A binder at this site on the Streptomyces DNA primase/polymerase bifunctional N-terminal domain-containing protein has to meet two kinds of chemistry at once. The target's strands carry leucine, alanine and tyrosine side chains, which offer nonpolar surface, alongside arginines and glutamates, which need water or polar partners. Loops containing small residues complete the site.

The target sequence is: MNRETAPSWVPASGHALRHAGIHFDAVRIEGILGEQAAYELLQFTDFQAGPIVREDTGARSVYFLLPPQTAAAYRWPAGARALSRDAGCAAYVGVPALEGATLPLRWQSRPTAEVPYVDGGLLHEMVGRAVRAVR

The starting binder is a nanobody with the sequence: EVQLVESGGRLVRTGGSLRLSCAASGFTVSSHTMGWFRQAPGKEREVVAAINGGDGSTWHADFVKGRFTISRDNAKNTVYLQMNSLKPEDTAVYYCAAEADGRNSYIFDYWGQGTQVTVSS

In silico complex, binder last:
Amino acid sequence: MNRETAPSWVPASGHALRHAGIHFDAVRIEGILGEQAAYELLQFTDFQAGPIVREDTGARSVYFLLPPQTAAAYRWPAGARALSRDAGCAAYVGVPALEGATLPLRWQSRPTAEVPYVDGGLLHEMVGRAVRAVR
Amino acid sequence: EVQLVESGGRLVRTGGSLRLSCAASGFTVSSHTMGWFRQAPGKEREVVAAINGGDGSTWHADFVKGRFTISRDNAKNTVYLQMNSLKPEDTAVYYCAAEADGRNSYIFDYWGQGTQVTVSS
Repeated sequence: MNRETAPSWVPASGHALRHAGIHFDAVRIEGILGEQAAYELLQFTDFQAGPIVREDTGARSVYFLLPPQTAAAYRWPAGARALSRDAGCAAYVGVPALEGATLPLRWQSRPTAEVPYVDGGLLHEMVGRAVRAVR
Repeated sequence: EVQLVESGGRLVRTGGSLRLSCAASGFTVSSHTMGWFRQAPGKEREVVAAINGGDGSTWHADFVKGRFTISRDNAKNTVYLQMNSLKPEDTAVYYCAAEADGRNSYIFDYWGQGTQVTVSS
């Protein structure tokens, strides 16, 4: 997906903070569980997983971007947190540009016209596999 | 007993400058992501700037780019918002916020009571 076809919420350069629950919901999964879940999802989908953002520093979280208002449909295990619109907290996700210098954020998987979001049900299943794999 | 107390909001003329302060207690500003938000009447609250608790990197919204700068003074446990080239559109209540997730994320759970900034033409 080039810049002319990128979703409106993807910045032209660097990275931007986007309020979860507006253009997308997110599931944040930390550390090795997040890495394993991304691996499972990419393998299962033949690398057509939808948007996955990695944070290369700190907790090394992985952010899976779901259609808005869909993350709460599932119960997520410890280490995973659904981010959507919440009256009591303002949750923002860092979204990198498709090109240029964006560290510490990068796309592990980009949105495409064919797969503009990660499928929430599929992610939920892959997270279940990841929990069992890292035991 | 986390407390965030904003100060420095007042009436200023277009083109003027102002510095807001957020004094924090109950935690250390250098170990938590801190943010400035604003809310104008009839509008939703929006993020203005953030400073990451982990590496101290900063982010600024496009609508304030080049005009506002977030910073912190660890010795005073205080976060600042330097506002230059103020416009009437910057009129709002400004809030300081802190993450409590413990992961230096941008999930803001603690809020101050706000300080009013009014920019006259």

All structures and changes in binding described here are computational predictions, and none has been measured. Residues are numbered sequentially along each chain, not by an antibody scheme, and belong to the binder unless assigned to the target.

In the starting design, Tyr106 and Phe108 in CDR3, the third binding loop, form backbone hydrogen bonds with target Tyr92 and Ala90. Asp101 and Arg103 make salt bridges, while Trp59 in CDR2 and several framework residues add nonpolar contact. Each mutant is compared with the reference, the best design so far, which is initially this starting nanobody.

Mutating Phe108 to Tyr in CDR3 greatly reduces predicted binding. Phenylalanine lies against target Tyr92 while its backbone bonds to target Ala90. The mutant cannot be placed reliably on the target, so its contacts are unknown, although the added hydroxyl may be hard to accommodate. Phe108 is retained.

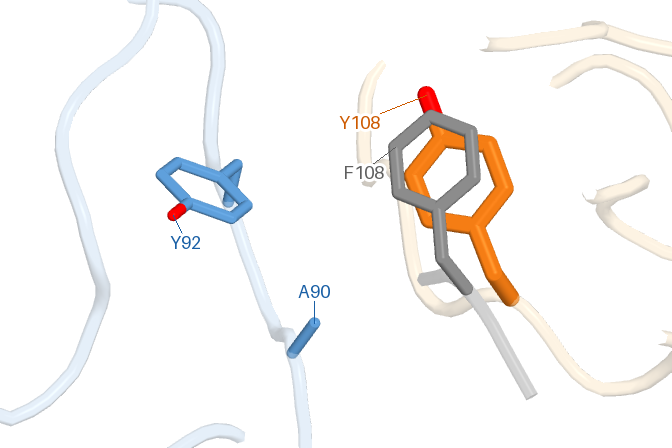
Phe108 to Tyr is shown with the old side chain in gray, the new one in orange, and target Ala90 and Tyr92 in blue. Throughout, dashed lines are the polar contacts of just the one model drawn; some don't hold up in repeat predictions, and the text doesn't count them.

With Asn104 to Gly, also in CDR3, predicted binding is improved, and the mutant becomes the reference. Asparagine has no persistent target contact, and glycine only grazes target Glu55. Elsewhere, Asp55 gains a hydrogen bond to target Thr57 and Trp59 settles against target His15, while Asp101 loses its salt bridge to target Arg28. Glycine's backbone freedom may let the loop seat the nanobody better.

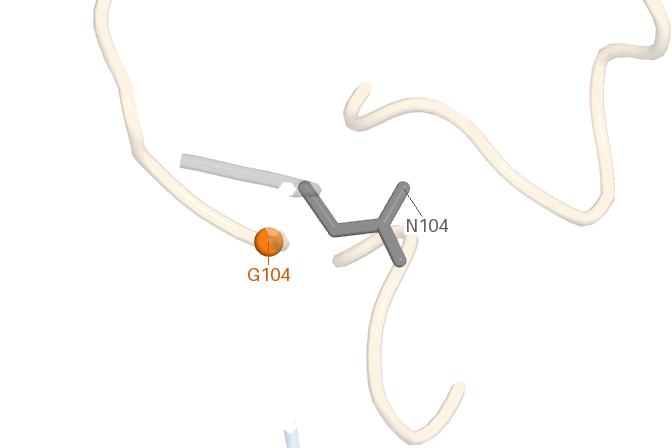
Asn104 to Gly is shown with no target residue near enough to draw.

Computed binding goes down sharply when CDR3 residue Ile107 is changed to Trp. Isoleucine fits against target Arg81, Leu83 and Ala91, whereas the mutant yields no dependable bound arrangement. The broad, rigid indole is probably too large for this spot, and the reference keeps isoleucine.

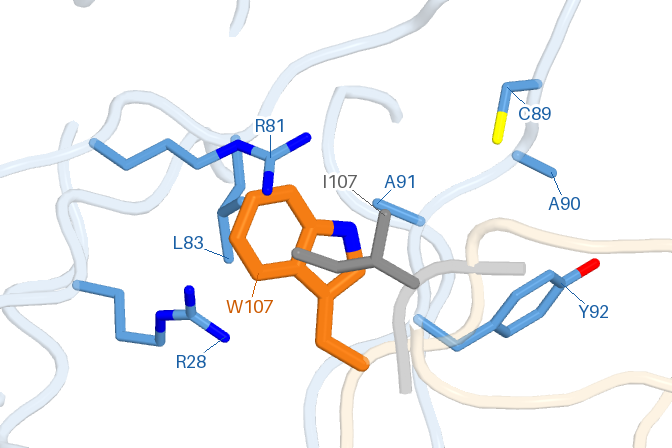
Ile107 to Trp is shown among target residues including Arg81, Leu83 and Ala91.

Further along CDR3, Asp109 to His improves predicted binding and is carried forward. Aspartate only brushes target Cys89, and histidine makes similarly light contact with target Gly88 and Cys89, but Ile107 now extends its packing to that cysteine. The benefit may come from this closer seating of the loop or from removing a negative charge at its edge.

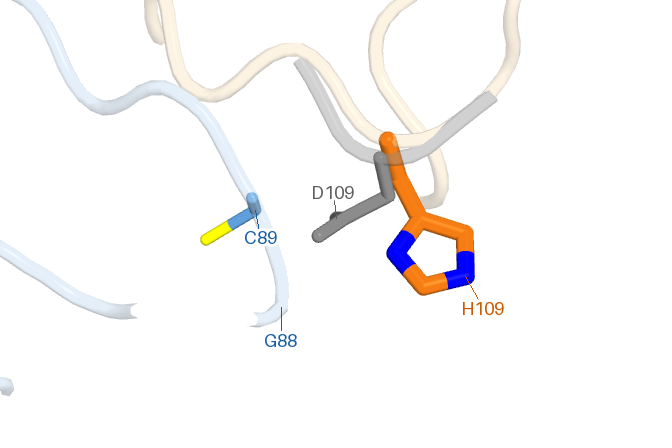
Asp109 to His is shown beside target Gly88 and Cys89.

Changing Ser105 to Gln in CDR3 causes a large fall in computed binding. Serine rests against target Arg28; glutamine keeps that contact and adds hydrogen bonds to target Arg28 and Glu30. However, Arg103 loses its backbone hydrogen bond to target Arg28, and Asp55 loses its bond to target Thr57. The longer side chain appears to make its own bonds at the expense of existing ones, and serine stays.

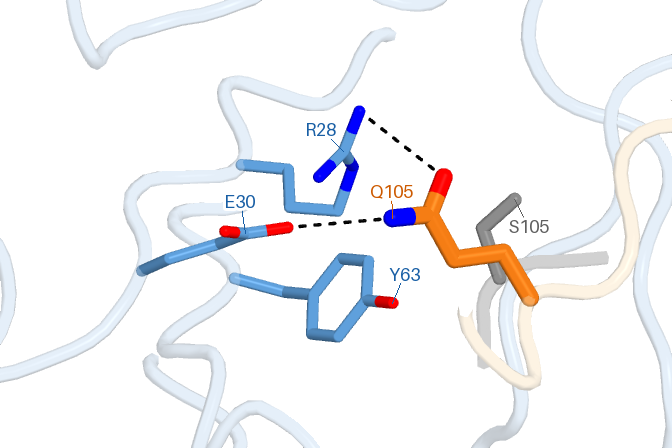
Ser105 to Gln is shown with target Arg28, Glu30 and Tyr63.

In CDR2, Gly54 to Leu makes computed binding go up. Glycine has no lasting contact, whereas leucine reaches target Gly58 and Ala59, small loop residues that leave room for a nonpolar side chain. Val47 also gains packing against target Leu17, as does His109 against target Cys89. The extra covered surface plausibly accounts for the gain, and the reference now carries Leu54, Gly104 and His109.

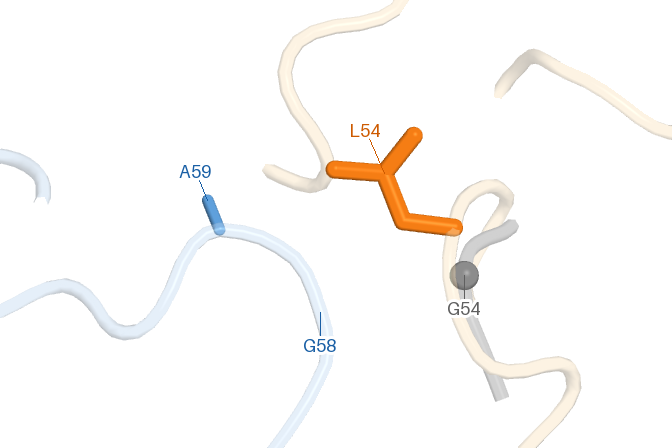
Gly54 to Leu is shown next to target Gly58 and Ala59.

For Ala50 to Leu, another CDR2 mutation, predicted binding is strongly reduced. A marginal contact with target Leu17 becomes full packing, and hydrogen bonds appear from Glu44 to target His23 and from the Ser105 backbone to target Arg28. Yet Leu54 leaves target Gly58 and Ala59, and the Asp55 bond to target Thr57 breaks. Added bulk here may lever CDR2 away from the target loop, and the mutation is discarded.

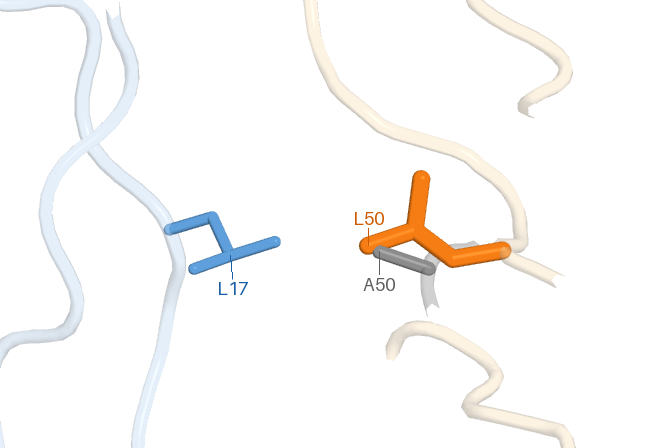
Ala50 to Leu is shown with target Leu17.

Returning His109 to Asp lowers computed binding by a wide margin, so histidine remains. Aspartate exchanges packing against target Cys89 for a salt bridge with target Arg81. Meanwhile, Val47 loses contact with target Leu17, Leu54 loses target Ala59, and Asp55 no longer hydrogen-bonds to target Thr57. The new charge pair seemingly cannot repay these dispersed losses.

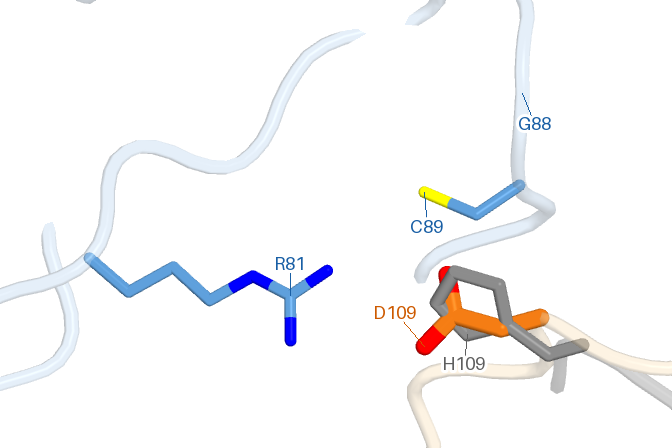
His109 to Asp is shown with target Arg81, Gly88 and Cys89.

Predicted binding is reduced by Arg103 to Ser in CDR3. The backbone hydrogen bond to target Arg28 survives, but the short, neutral serine cannot replace the salt bridge with target Glu30. Packing is also lost between Asp55 and target Thr57 and between His109 and target Cys89. The missing charge pair may therefore be only part of the cost, and arginine is kept.

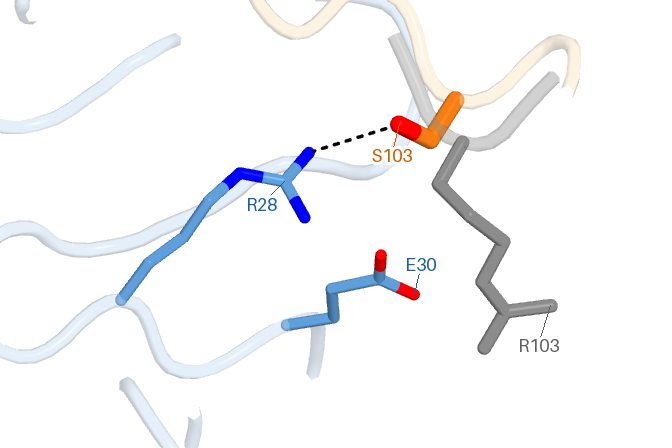
Arg103 to Ser is shown alongside target Arg28 and Glu30.

The CDR2 mutation Ser57 to Ala leaves predicted binding essentially unchanged. Serine only skims target Pro104, and alanine has no consistent partner, which suggests that the hydroxyl contributes little. The reference stays as it is.

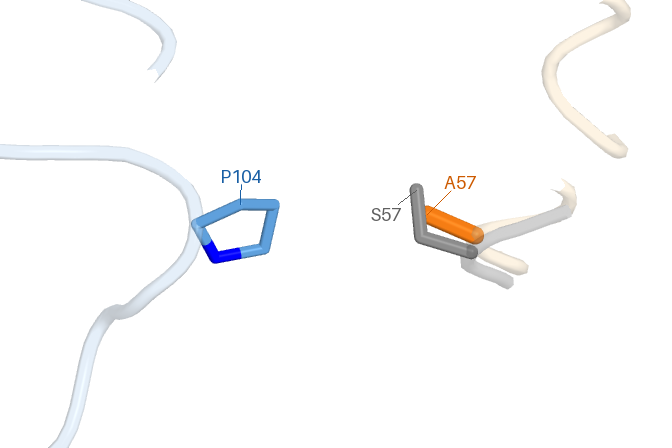
Ser57 to Ala is shown near target Pro104.

Mutating Tyr106 to Asn in CDR3 sends computed binding far down. Asparagine preserves both the backbone bond and the packing with target Tyr92, but gives up tyrosine's contact with target Leu17. Although the Ser105 backbone gains a bond to target Arg28, Leu54 loses its packing and Asp55 its hydrogen bond at the target loop. A small polar amide seems a poor substitute for the ring, and Tyr106 is retained.

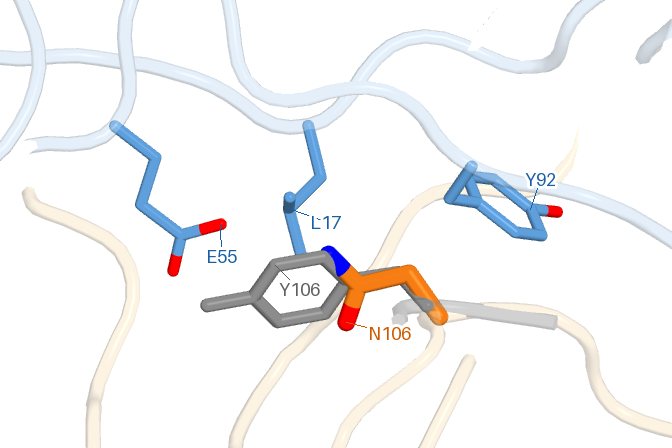
Tyr106 to Asn is shown with target Leu17, Glu55 and Tyr92.

With Arg103 to Lys, computed binding goes down. Lysine maintains the backbone bond to target Arg28 and the salt bridge with target Glu30, but Asp55 and His109 lose the same packing as in the serine mutant. Positive charge alone thus appears insufficient. Arginine, which stays, may position the binder better through its reach and flat guanidinium group.

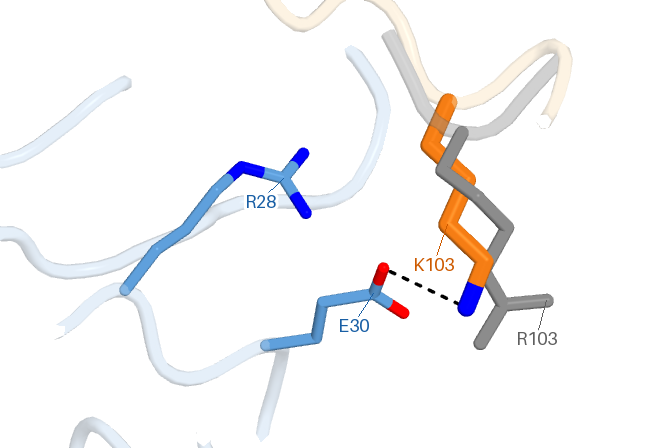
Arg103 to Lys is shown alongside target Arg28 and Glu30.

Changing Gly104 to Leu greatly reduces predicted binding, and glycine is kept. Glycine lies at the fringe of target Arg28 and Glu55, and leucine makes only a glancing contact with the latter. In CDR2, Leu54 comes away from target Gly58 and Ala59, and Asp55 loses its bond to target Thr57. Since glycine also outperforms asparagine, this position probably needs smallness or flexibility.

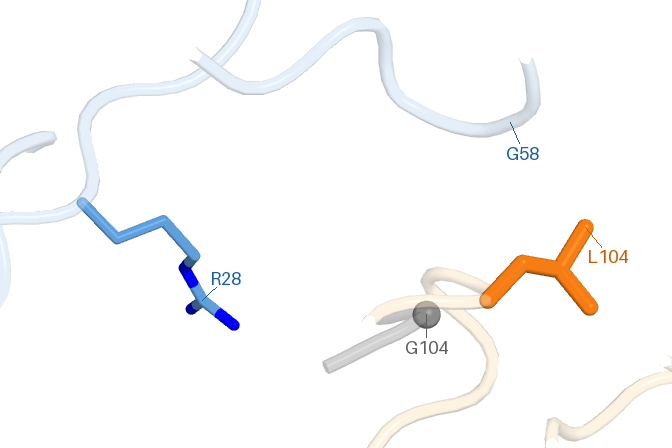
Gly104 to Leu is shown with target Arg28 and Gly58.

For Phe108 to Met, predicted binding is reduced. Methionine keeps the backbone bond with target Ala90 and still lies against target Tyr92, but His109 loses its packing with target Cys89, as does Trp111 with target Ala90. A flexible chain may support these neighbors less well than the phenyl ring, which remains in the reference.

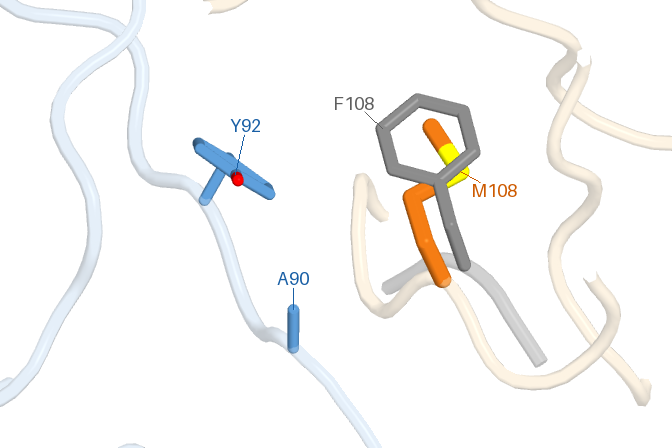
Phe108 to Met is shown beside target Ala90 and Tyr92.

Computed binding drops steeply with Tyr106 to Met, and the mutation is not kept. Methionine reproduces the packing with target Leu17 and Tyr92 and the backbone bond, and only the packing of Asp55 against target Thr57 disappears. These contacts do not explain so large a loss. Together with the asparagine mutant, the result suggests a need for tyrosine's size or ring chemistry.

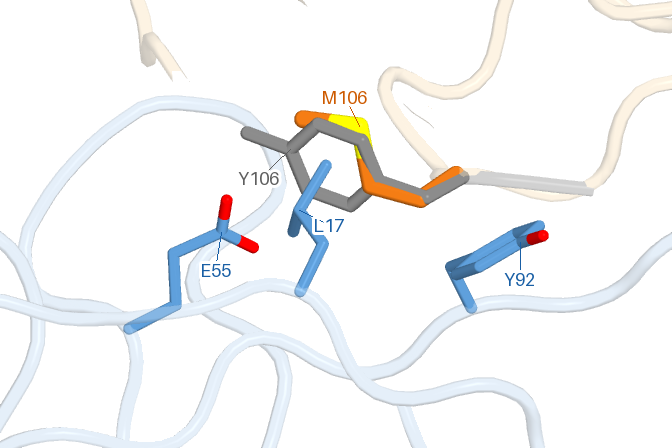
Tyr106 to Met is shown with target Leu17, Glu55 and Tyr92.

Repeated on the current reference, Phe108 to Tyr again brings a large reduction in predicted binding. This time the complex can be modelled: tyrosine keeps the contacts with target Ala90 and Tyr92, while Val47 loses target Leu17. That change is small for the size of the effect. One possible cause is the cost of removing water from a hydroxyl that finds no partner.

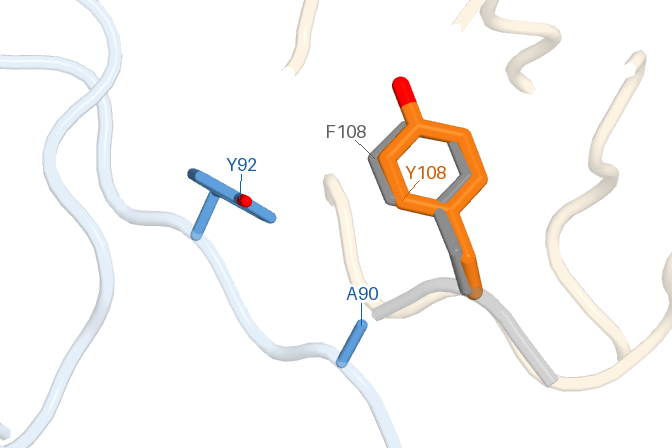
Phe108 to Tyr is shown beside target Ala90 and Tyr92.

The best design overall combines Gly54 to Leu, Asn104 to Gly and Asp109 to His. Its predicted binding is greatly improved over the start, and its interface is modelled with confidence.

Its sequence is: EVQLVESGGRLVRTGGSLRLSCAASGFTVSSHTMGWFRQAPGKEREVVAAINGLDGSTWHADFVKGRFTISRDNAKNTVYLQMNSLKPEDTAVYYCAAEADGRGSYIFHYWGQGTQVTVSS

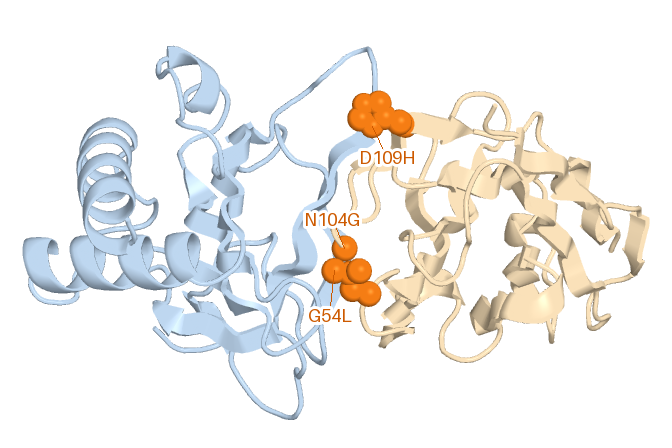
The final complex is shown with the target in pale blue, the binder in pale orange, and side chains that differ from the start as orange spheres.

The predictions favor a binder whose CDR3 pairs its backbone with target Ala90 and Tyr92 and presents closely fitted side chains: tyrosine at 106, a compact branched isoleucine at 107 and a phenyl ring without a hydroxyl at 108. Phe37, Val47, Trp59 and Trp111 supply the surrounding nonpolar contact, although none is tested by mutation. Arginine is preferred at 103, opposite target Glu30, with glycine at 104, a small serine at 105 and histidine over aspartate at 109. In CDR2, nonpolar Leu54 and hydrogen-bonding Asp55 engage the target loop from Thr57 to Ala59.

The predictions disfavor the bulkier residues tried at 50, 104, 105 and 107, as well as nonaromatic replacements at 106 and 108. They also argue against gaining a local hydrogen bond, salt bridge or packing contact at the price of CDR2's hold on the target loop. Computed binding is best when the strand and loop contacts are made together.